Engineer: The target is a DUF2829 domain-containing protein from Pseudomonas: MPFSKARKALIKNGWNPNPSYSGEFGVENVIQRKGFIEIESCTEGVRFCSFNYIKNGDCLGVGTVGEEVKDMKVYSWNFKCPEKD

The starting design is a 92-residue minibinder: GVEIDVNMLLHEEGGGFWFEAEITIIPPGMSPAEAERARREIRVIPVITRAQVRALFPDASDADIQRIANVLNSPAGKEVMAIFAEELRKDQ

Structure prediction before any mutation:
């Protein structure tokens, strides 16, 4: 499932981007500047990323695989809120 | 306290898709390697019962079994699965 389709469906259903990343030098910053403010973290090497959403006080963490956002696919999710720096 | 870790997984193959839950009961001080060995998986169906969760964790407390069932059957959890299932059916 393409991340772009999942993201659009989540937002349409009221799951709003939940910002948490505050770093300056990670790939997360690049993703954030492209408009994906919900980016939480990415792994080094094989790129697995986590994006966070919020609705009515519930958090949703969406796990993706892929180098570029346009190529990312959803592989997992959980209901954890992001950690703050 | 004991941590309950639930991660939902999407599985896709040419003929369809299904969801799986990875469930781990994590007492304080459990190492990452111990948690990996303690992880259990269940294919998600419309209704997951306490008995199905108990089968994965025969020795877990009734309270922990109920916590796991509450996560798996939560309104938010069901909504997200429904949203993703609809998008996946559109691509089939």
């Amino acid at each position: 499932m393409p991340f772009s389709k999942a993201r659009k469906a989540l937002i349409k259903n009221g799951w709003n981007p939940n910002p948490s990343y505050s770093g300056e030098f990670g790939v997360e910053n690049v993703i954030q500047r492209k408009g994906f403010i919900e980016i939480e973290s990415c792994t080094e090497g094989v790129r697995f990323c986590s994006f966070n959403y919020i609705k009515n006080g519930d958090c949703l963490g969406v796990g993706t695989v892929g180098e570029e956002v346009k190529d990312m696919k959803v592989y997992s999710w959980n209901f954890k809120c992001p950690e703050k720096d | 306290g004991v941590e309950i870790d639930v991660n939902m997984l999407l599985h896709e193959e040419g003929g369809g898709f299904w969801f799986e839950a990875e469930i781990t009961i994590i007492p304080p001080g459990m190492s990452p390697a111990e948690a990996e060995r303690a992880r259990r998986e269940i294919r998600v169906i419309p209704v997951i019962t306490r008995a199905q969760v108990r089968a994965l964790f025969p020795d877990a407390s009734d309270a922990d079994i109920q916590r796991i069932a509450n996560v798996l059957n939560s309104p938010a959890g069901k909504e997200v699965m429904a949203i993703f299932a609809e998008e996946l059916r559109k691509d089939q």

Where do they meet?

Analyst: The binder's first strand pairs with the target strand carrying Y75 and W77. Its fourth helix covers a largely hydrophobic surface that includes target M1, A9, L10, W15, W77 and F79. All structures and binding effects here are computed, not measured.

Engineer: Binder E79 hydrogen-bonds to target W15 and forms a salt bridge with K55. Does E to M at position 79 make a poorer binder?

Analyst: No, an equivalent one is predicted, so the start remains the working design. Methionine rests against target K55, which may offset the lost polar contacts.

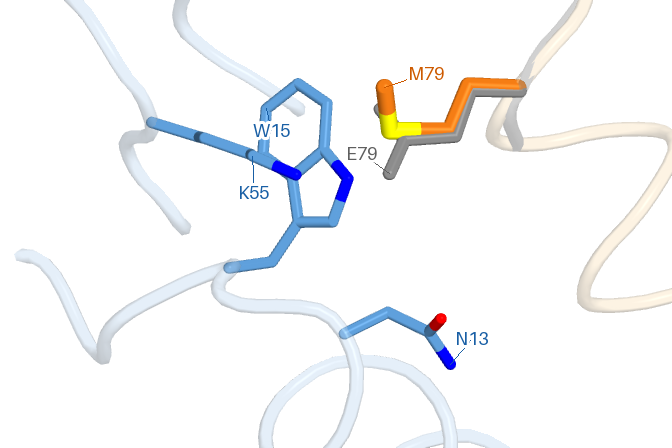
E to M at position 79, with the old side chain gray, the new one orange, and target N13, W15 and K55 blue. In every panel, a dashed line is a polar contact in that particular model; some don't hold up in repeat predictions, and the text doesn't count them.

Engineer: Binder L10 touches target M1 and pairs with the Y75 backbone, while binder F84 contacts target M1, A6, L10 and W77. Are L to V at position 10 and F to Y at position 84 likely to reinforce the interaction?

Analyst: No, they are predicted to undermine it severely. No reliable pose emerges. A shorter strand residue or a hydroxyl in a greasy pocket could be responsible.

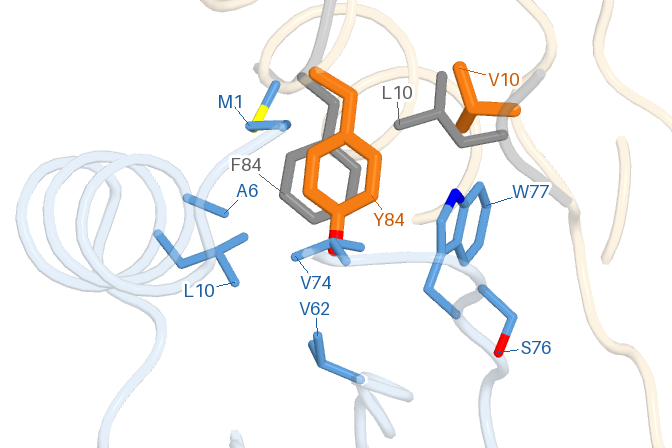
L to V at position 10 and F to Y at position 84, with target residues including M1, A6, L10 and W77.

Engineer: Binder I83 lies against target A9, L10 and N13. Tighter or looser after I to V at position 83?

Analyst: Neither, really, in the prediction, so isoleucine stays. Valine keeps target A9 and N13 but loses L10, and binder E79 loses its bond to target W15. Those contacts appear dispensable here.

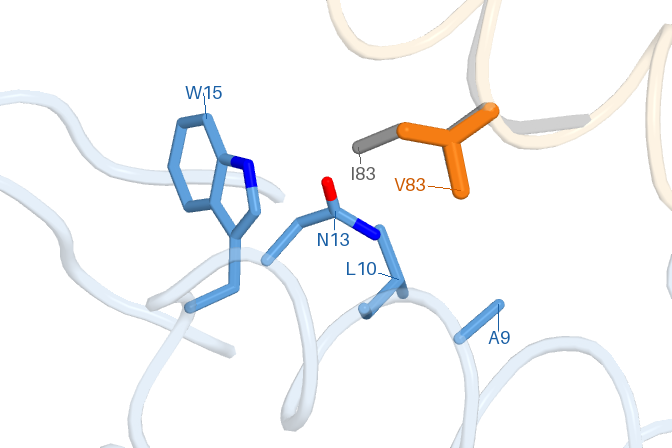
I to V at position 83, with target A9, L10, N13 and W15.

Engineer: Binder E41, on the third strand, has no steady target contact. Can I order E to R at position 41 without worrying about losing binding?

Analyst: Yes, predicted binding improves, and this becomes the working design. Arginine makes no lasting contact either, so the contacts don't explain the gain.

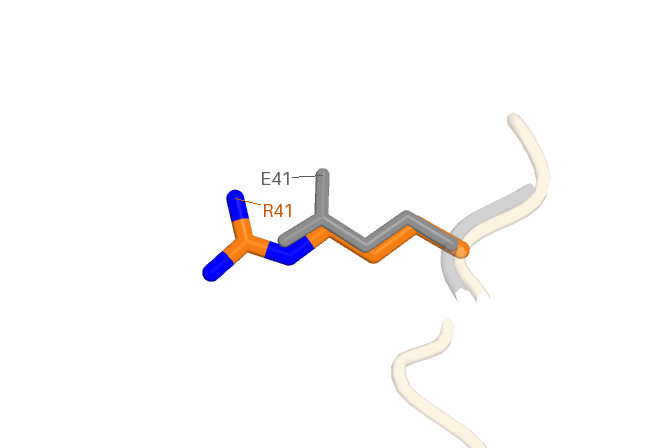
E to R at position 41, with no target residue close enough to draw.

Engineer: Binder L10 and F84 both touch target M1, and F84 also reaches target A6, L10 and W77. Real talk, are L to M at position 10 and F to L at position 84 bad news?

Analyst: Yes, modelled binding suffers. Methionine keeps the strand pairing and touches target M1 and W77, and binder E87 gains M1, but leucine 84 reaches only target A6 and W77. It may underfill the ring's pocket, though neither mutation is tested alone.

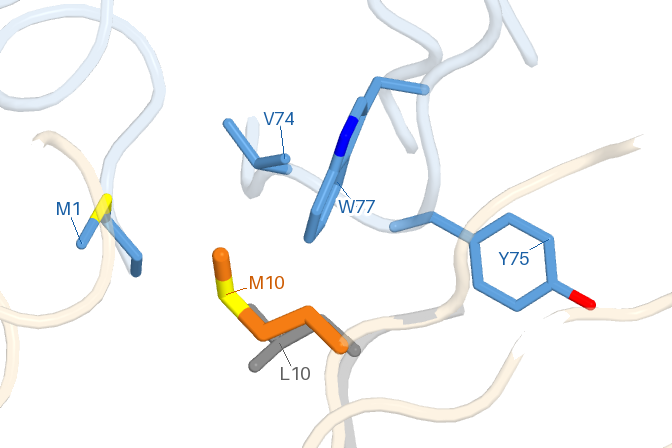
L to M at position 10, with target M1, V74, Y75 and W77.

Engineer: Back to binder E79, partner of target W15 and K55. Is binding enhanced by E to S at position 79?

Analyst: No, it is computed to be essentially unaltered, and glutamate stays. Serine holds no steady contact, suggesting that those polar bonds add little net strength.

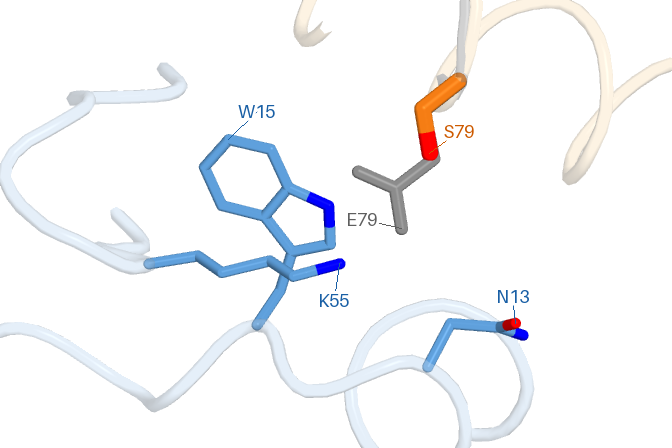
E to S at position 79, with target N13, W15 and K55.

Engineer: Binder M8 pairs with and leans on target W77, binder V80 contacts target W15, L60, W77 and F79, and binder E87 touches target A9. Is a variant with M to I at position 8, V to L at position 80 and E to Q at position 87 a poorer binder?

Analyst: Yes, it is predicted to be poorer. All three keep their partners, and binder M81 gains target W77, so the contacts offer no clear cause.

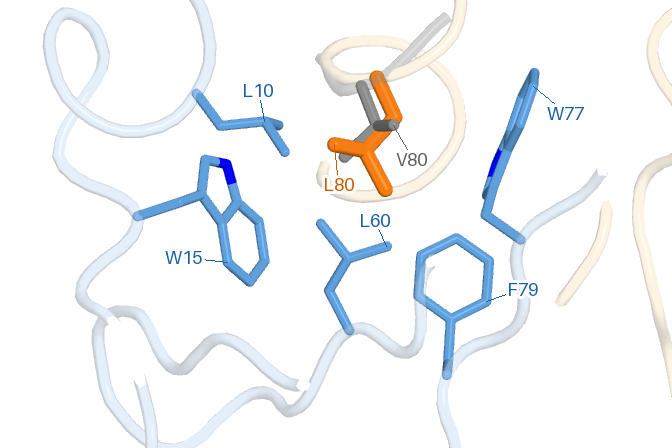
V to L at position 80, with target L10, W15, L60, W77 and F79.

Engineer: Binder M8 meets target W77 through both backbone and side chain. Is M to E at position 8 likely to reinforce the interaction?

Analyst: No, it is expected to undermine it badly. Glutamate only grazes target W77 and loses the backbone bond, although binder M81 picks up W77. A charge probably fits poorly where a nonpolar chain covered the ring.

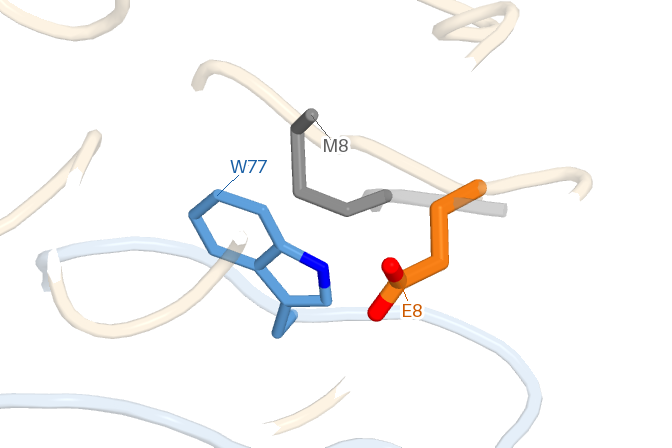
M to E at position 8 beside target W77, with the old binder laid onto the new pose.

Engineer: Take that same methionine against target W77. Tighter or looser after M to F at position 8?

Analyst: Tighter, by prediction, and it joins the working design. Phenylalanine keeps the backbone bond and spans target W77 and F79. Binder L10 also gains target W77, and binder A76 gains target F79. Broader coverage of these aromatic rings plausibly helps.

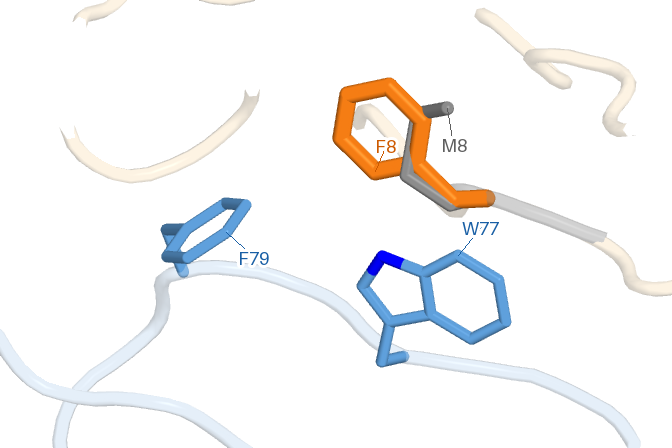
M to F at position 8, with target W77 and F79.

Engineer: Binder F19, on the second strand, touches target W77, and binder E79 bonds to target W15 and K55. Can I safely order F to H at position 19 with E to M at position 79?

Analyst: Yes, binding is expected to hold steady, though neither is carried forward. Histidine lies against target W77 and hydrogen-bonds to it, while methionine just brushes K55. Binder L10 loses target W77, binder A76 loses target W15, binder E87 gains target M1, and binder K90 nears the like-charged target K12. Gains and losses may cancel.

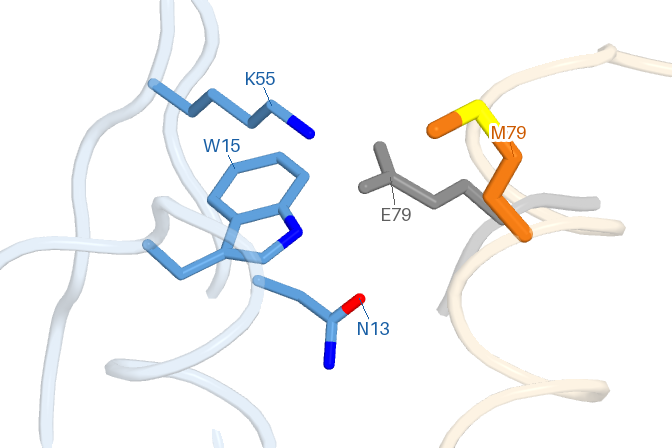
E to M at position 79, with target N13, W15 and K55.

Engineer: Binder I4, on the first strand, has no stable contact, while binder I83 meets target A9, L10 and N13. Is binding enhanced by I to F at both positions 4 and 83?

Analyst: No, predicted binding is greatly diminished. Position 4 stays unengaged, and the ring at 83 trades target L10 for W15. Binder A76, E79 and V80 lose target F79, W15 and W77, respectively. The bulk may dislodge the helix, but position 4 could contribute.

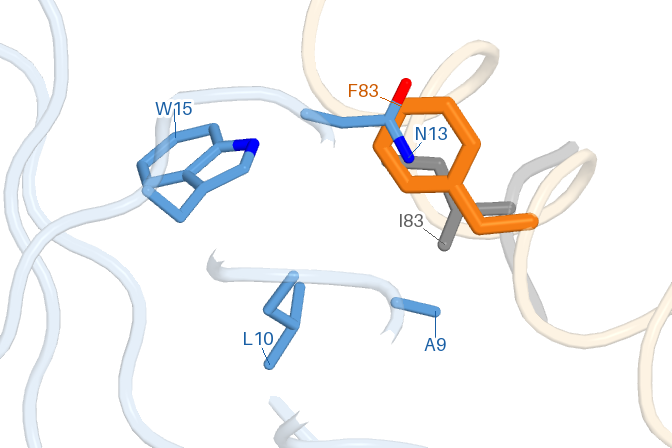
I to F at position 83, with target A9, L10, N13 and W15.

Engineer: Binder F8 covers target W77 and F79. Real talk, is F to R at position 8 bad news?

Analyst: Yes, computed binding suffers heavily. Arginine finds no steady partner and the pose shifts. Binder D5, N7 and L10 lose target K80, N78 and M1, while binder E3 and I4 catch target S76 and W77. This site appears to reject either charge.

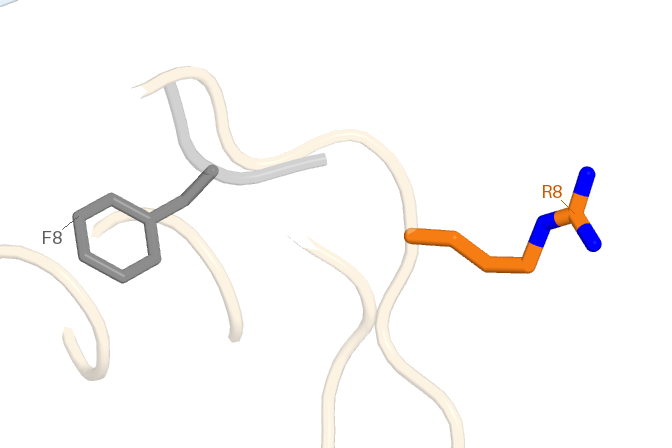
F to R at position 8, with the old binder laid onto the new pose and no target residue close enough to draw.

Engineer: On the fourth helix, binder G77 skims target F79, and binder D91 forms a salt bridge with target K5. Do G to N at position 77 and D to M at position 91 make a poorer binder?

Analyst: No, a better one is predicted, and both enter the working design. Asparagine hydrogen-bonds to target W77 and rests on F79. Methionine exchanges the salt bridge for packing against target M1 and P2. Either addition might outweigh binder L10 losing target W77.

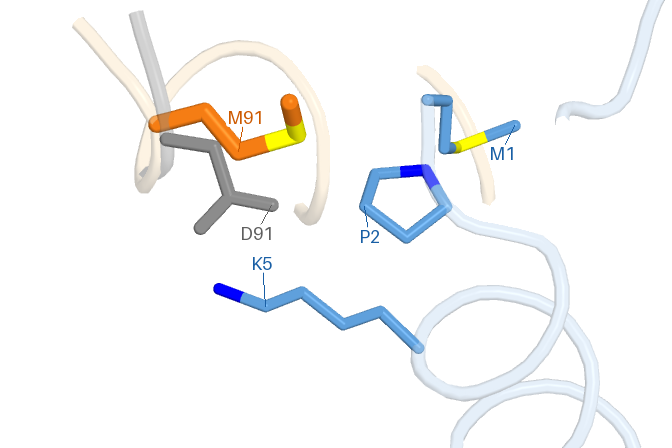
D to M at position 91, with target M1, P2 and K5.

Engineer: Binder V6 grazes target N78, binder F8 covers target W77 and F79, and binder P46, in a loop, has no steady contact. Are V to I at position 6, F to M at position 8 and P to G at position 46 likely to reinforce the interaction?

Analyst: Yes, it is predicted to be reinforced, and all three are kept. Isoleucine still only grazes target N78, glycine stays unengaged, and methionine keeps target W77 but loses F79. These contacts don't account for the improvement.

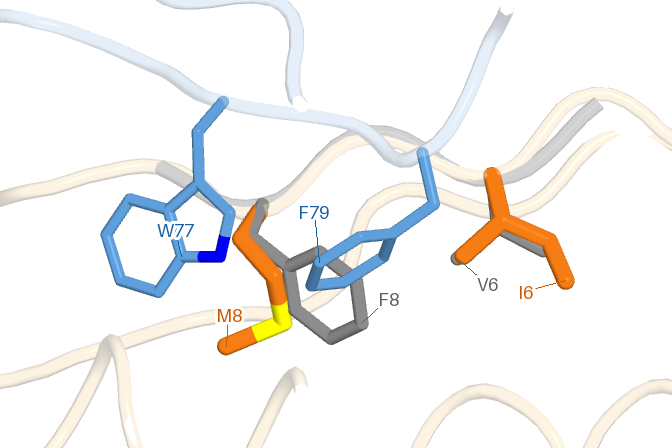
F to M at position 8 and V to I at position 6, with target W77 and F79.

Engineer: Binder E12 hydrogen-bonds to the target M1 backbone, binder A35 in the first helix has no steady contact, and binder E79 engages target W15 and K55. Tighter or looser after E to V at position 12, A to Q at position 35 and E to D at position 79?

Analyst: Neither, as modelled, so the working design stands. Valine hardly reaches target M1, glutamine stays unengaged, aspartate preserves glutamate's bonds, and binder A76 gains target D58. The bond from position 12 seems nonessential.

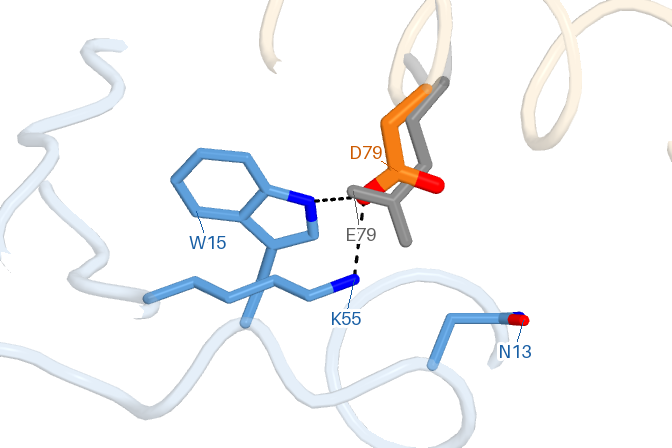
E to D at position 79, with target N13, W15 and K55.

Engineer: Binder M8 sits on target W77, and binder A63 in the third helix has no stable contact. Can I order M to F at position 8 with A to S at position 63 without losing binding?

Analyst: Yes, predicted binding holds steady, but neither is adopted. Phenylalanine adds target F79, serine stays unengaged, and binder N7 loses its bond to target N78. The ring may matter less now that binder N77 covers target F79.

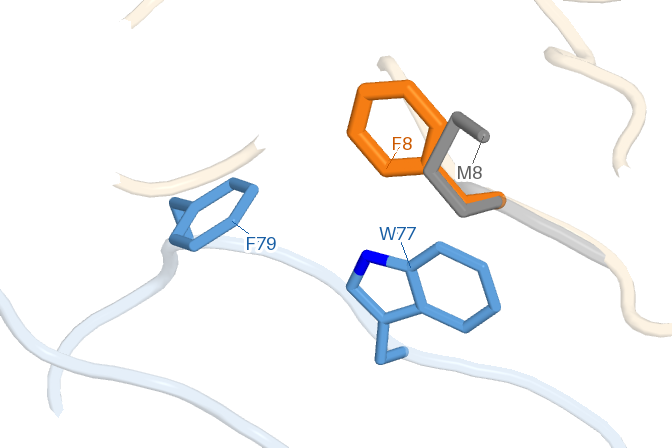
M to F at position 8, with target W77 and F79.

Engineer: Binder F19 leans on target W77. Real talk, is F to L at position 19 bad news?

Analyst: No, the prediction is neutral, and phenylalanine stays. Leucine still meets target W77, while binder E12 and M91 gain packing against target M1 and K5, respectively. An aromatic ring seems optional here.

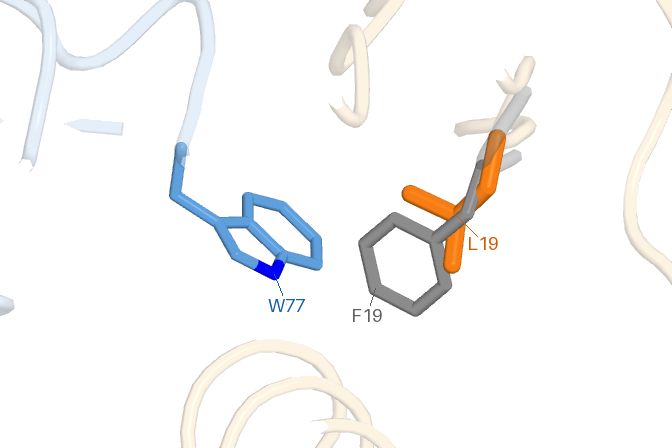
F to L at position 19, with target W77.

Engineer: Binder M8 and L10 pair with the target backbone at W77 and Y75, and their side chains touch target W77 and M1. Is binding enhanced by M to R at position 8 with L to N at position 10?

Analyst: No, modelled binding is sharply diminished. Neither new residue holds a contact, and binder D5, N7 and E12 lose their usual bonds. Binder I6 now pairs with target W77 and binder D5 bonds to target N78, suggesting that the strand slips without its nonpolar anchors.

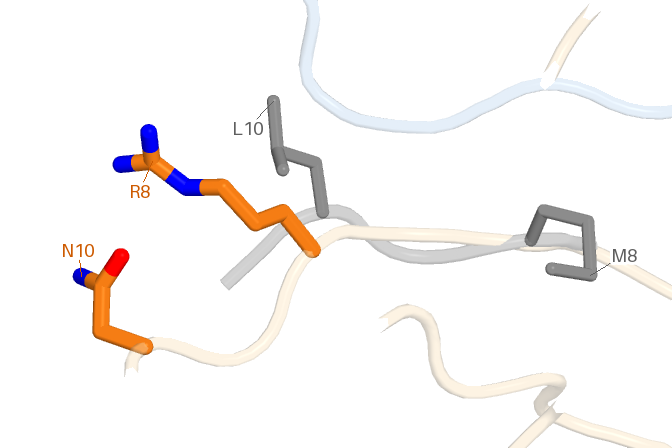
M to R at position 8 and L to N at position 10, with the old binder laid onto the new pose and no target residue close enough to draw.

Engineer: Which design comes out best overall?

Analyst: The one carrying V to I at position 6, E to R at position 41, P to G at position 46, G to N at position 77 and D to M at position 91. It is predicted to bind far better than the start, with a confidently modelled interface: GVEIDINMLLHEEGGGFWFEAEITIIPPGMSPAEAERARRRIRVIGVITRAQVRALFPDASDADIQRIANVLNSPANKEVMAIFAEELRKMQ

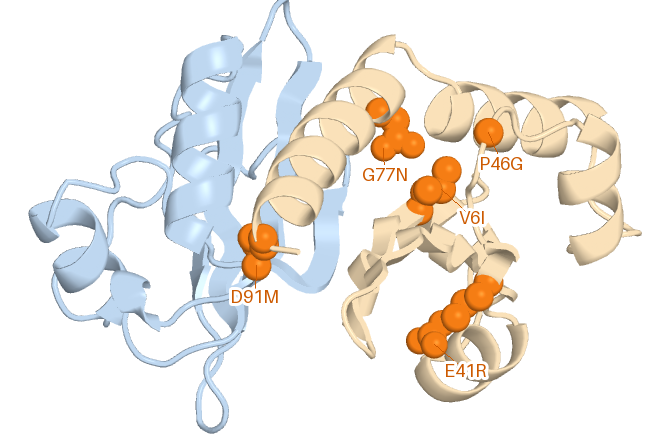
The whole final complex, with the target pale blue, the binder pale orange and side chains that differ from the start as orange spheres.

Engineer: What does this target want from a binder?

Analyst: The predictions favor a strand paired with target Y75 and W77, with methionine or phenylalanine at binder position 8 and leucine at 10. Beside it they favor a helix presenting nonpolar V80, isoleucine or valine at 83, and F84, though the preferences at 10, 80 and 84 rest on combined mutations. Binder N77 and M91, as a pair, extend coverage toward target F79 and P2. Binder position 79 is permissive, and 19 accepts other side chains that still reach target W77.

The predictions argue most clearly against charge at binder position 8. More tentatively, they discourage a bulky ring at 83 and replacing binder L10 and F84 together.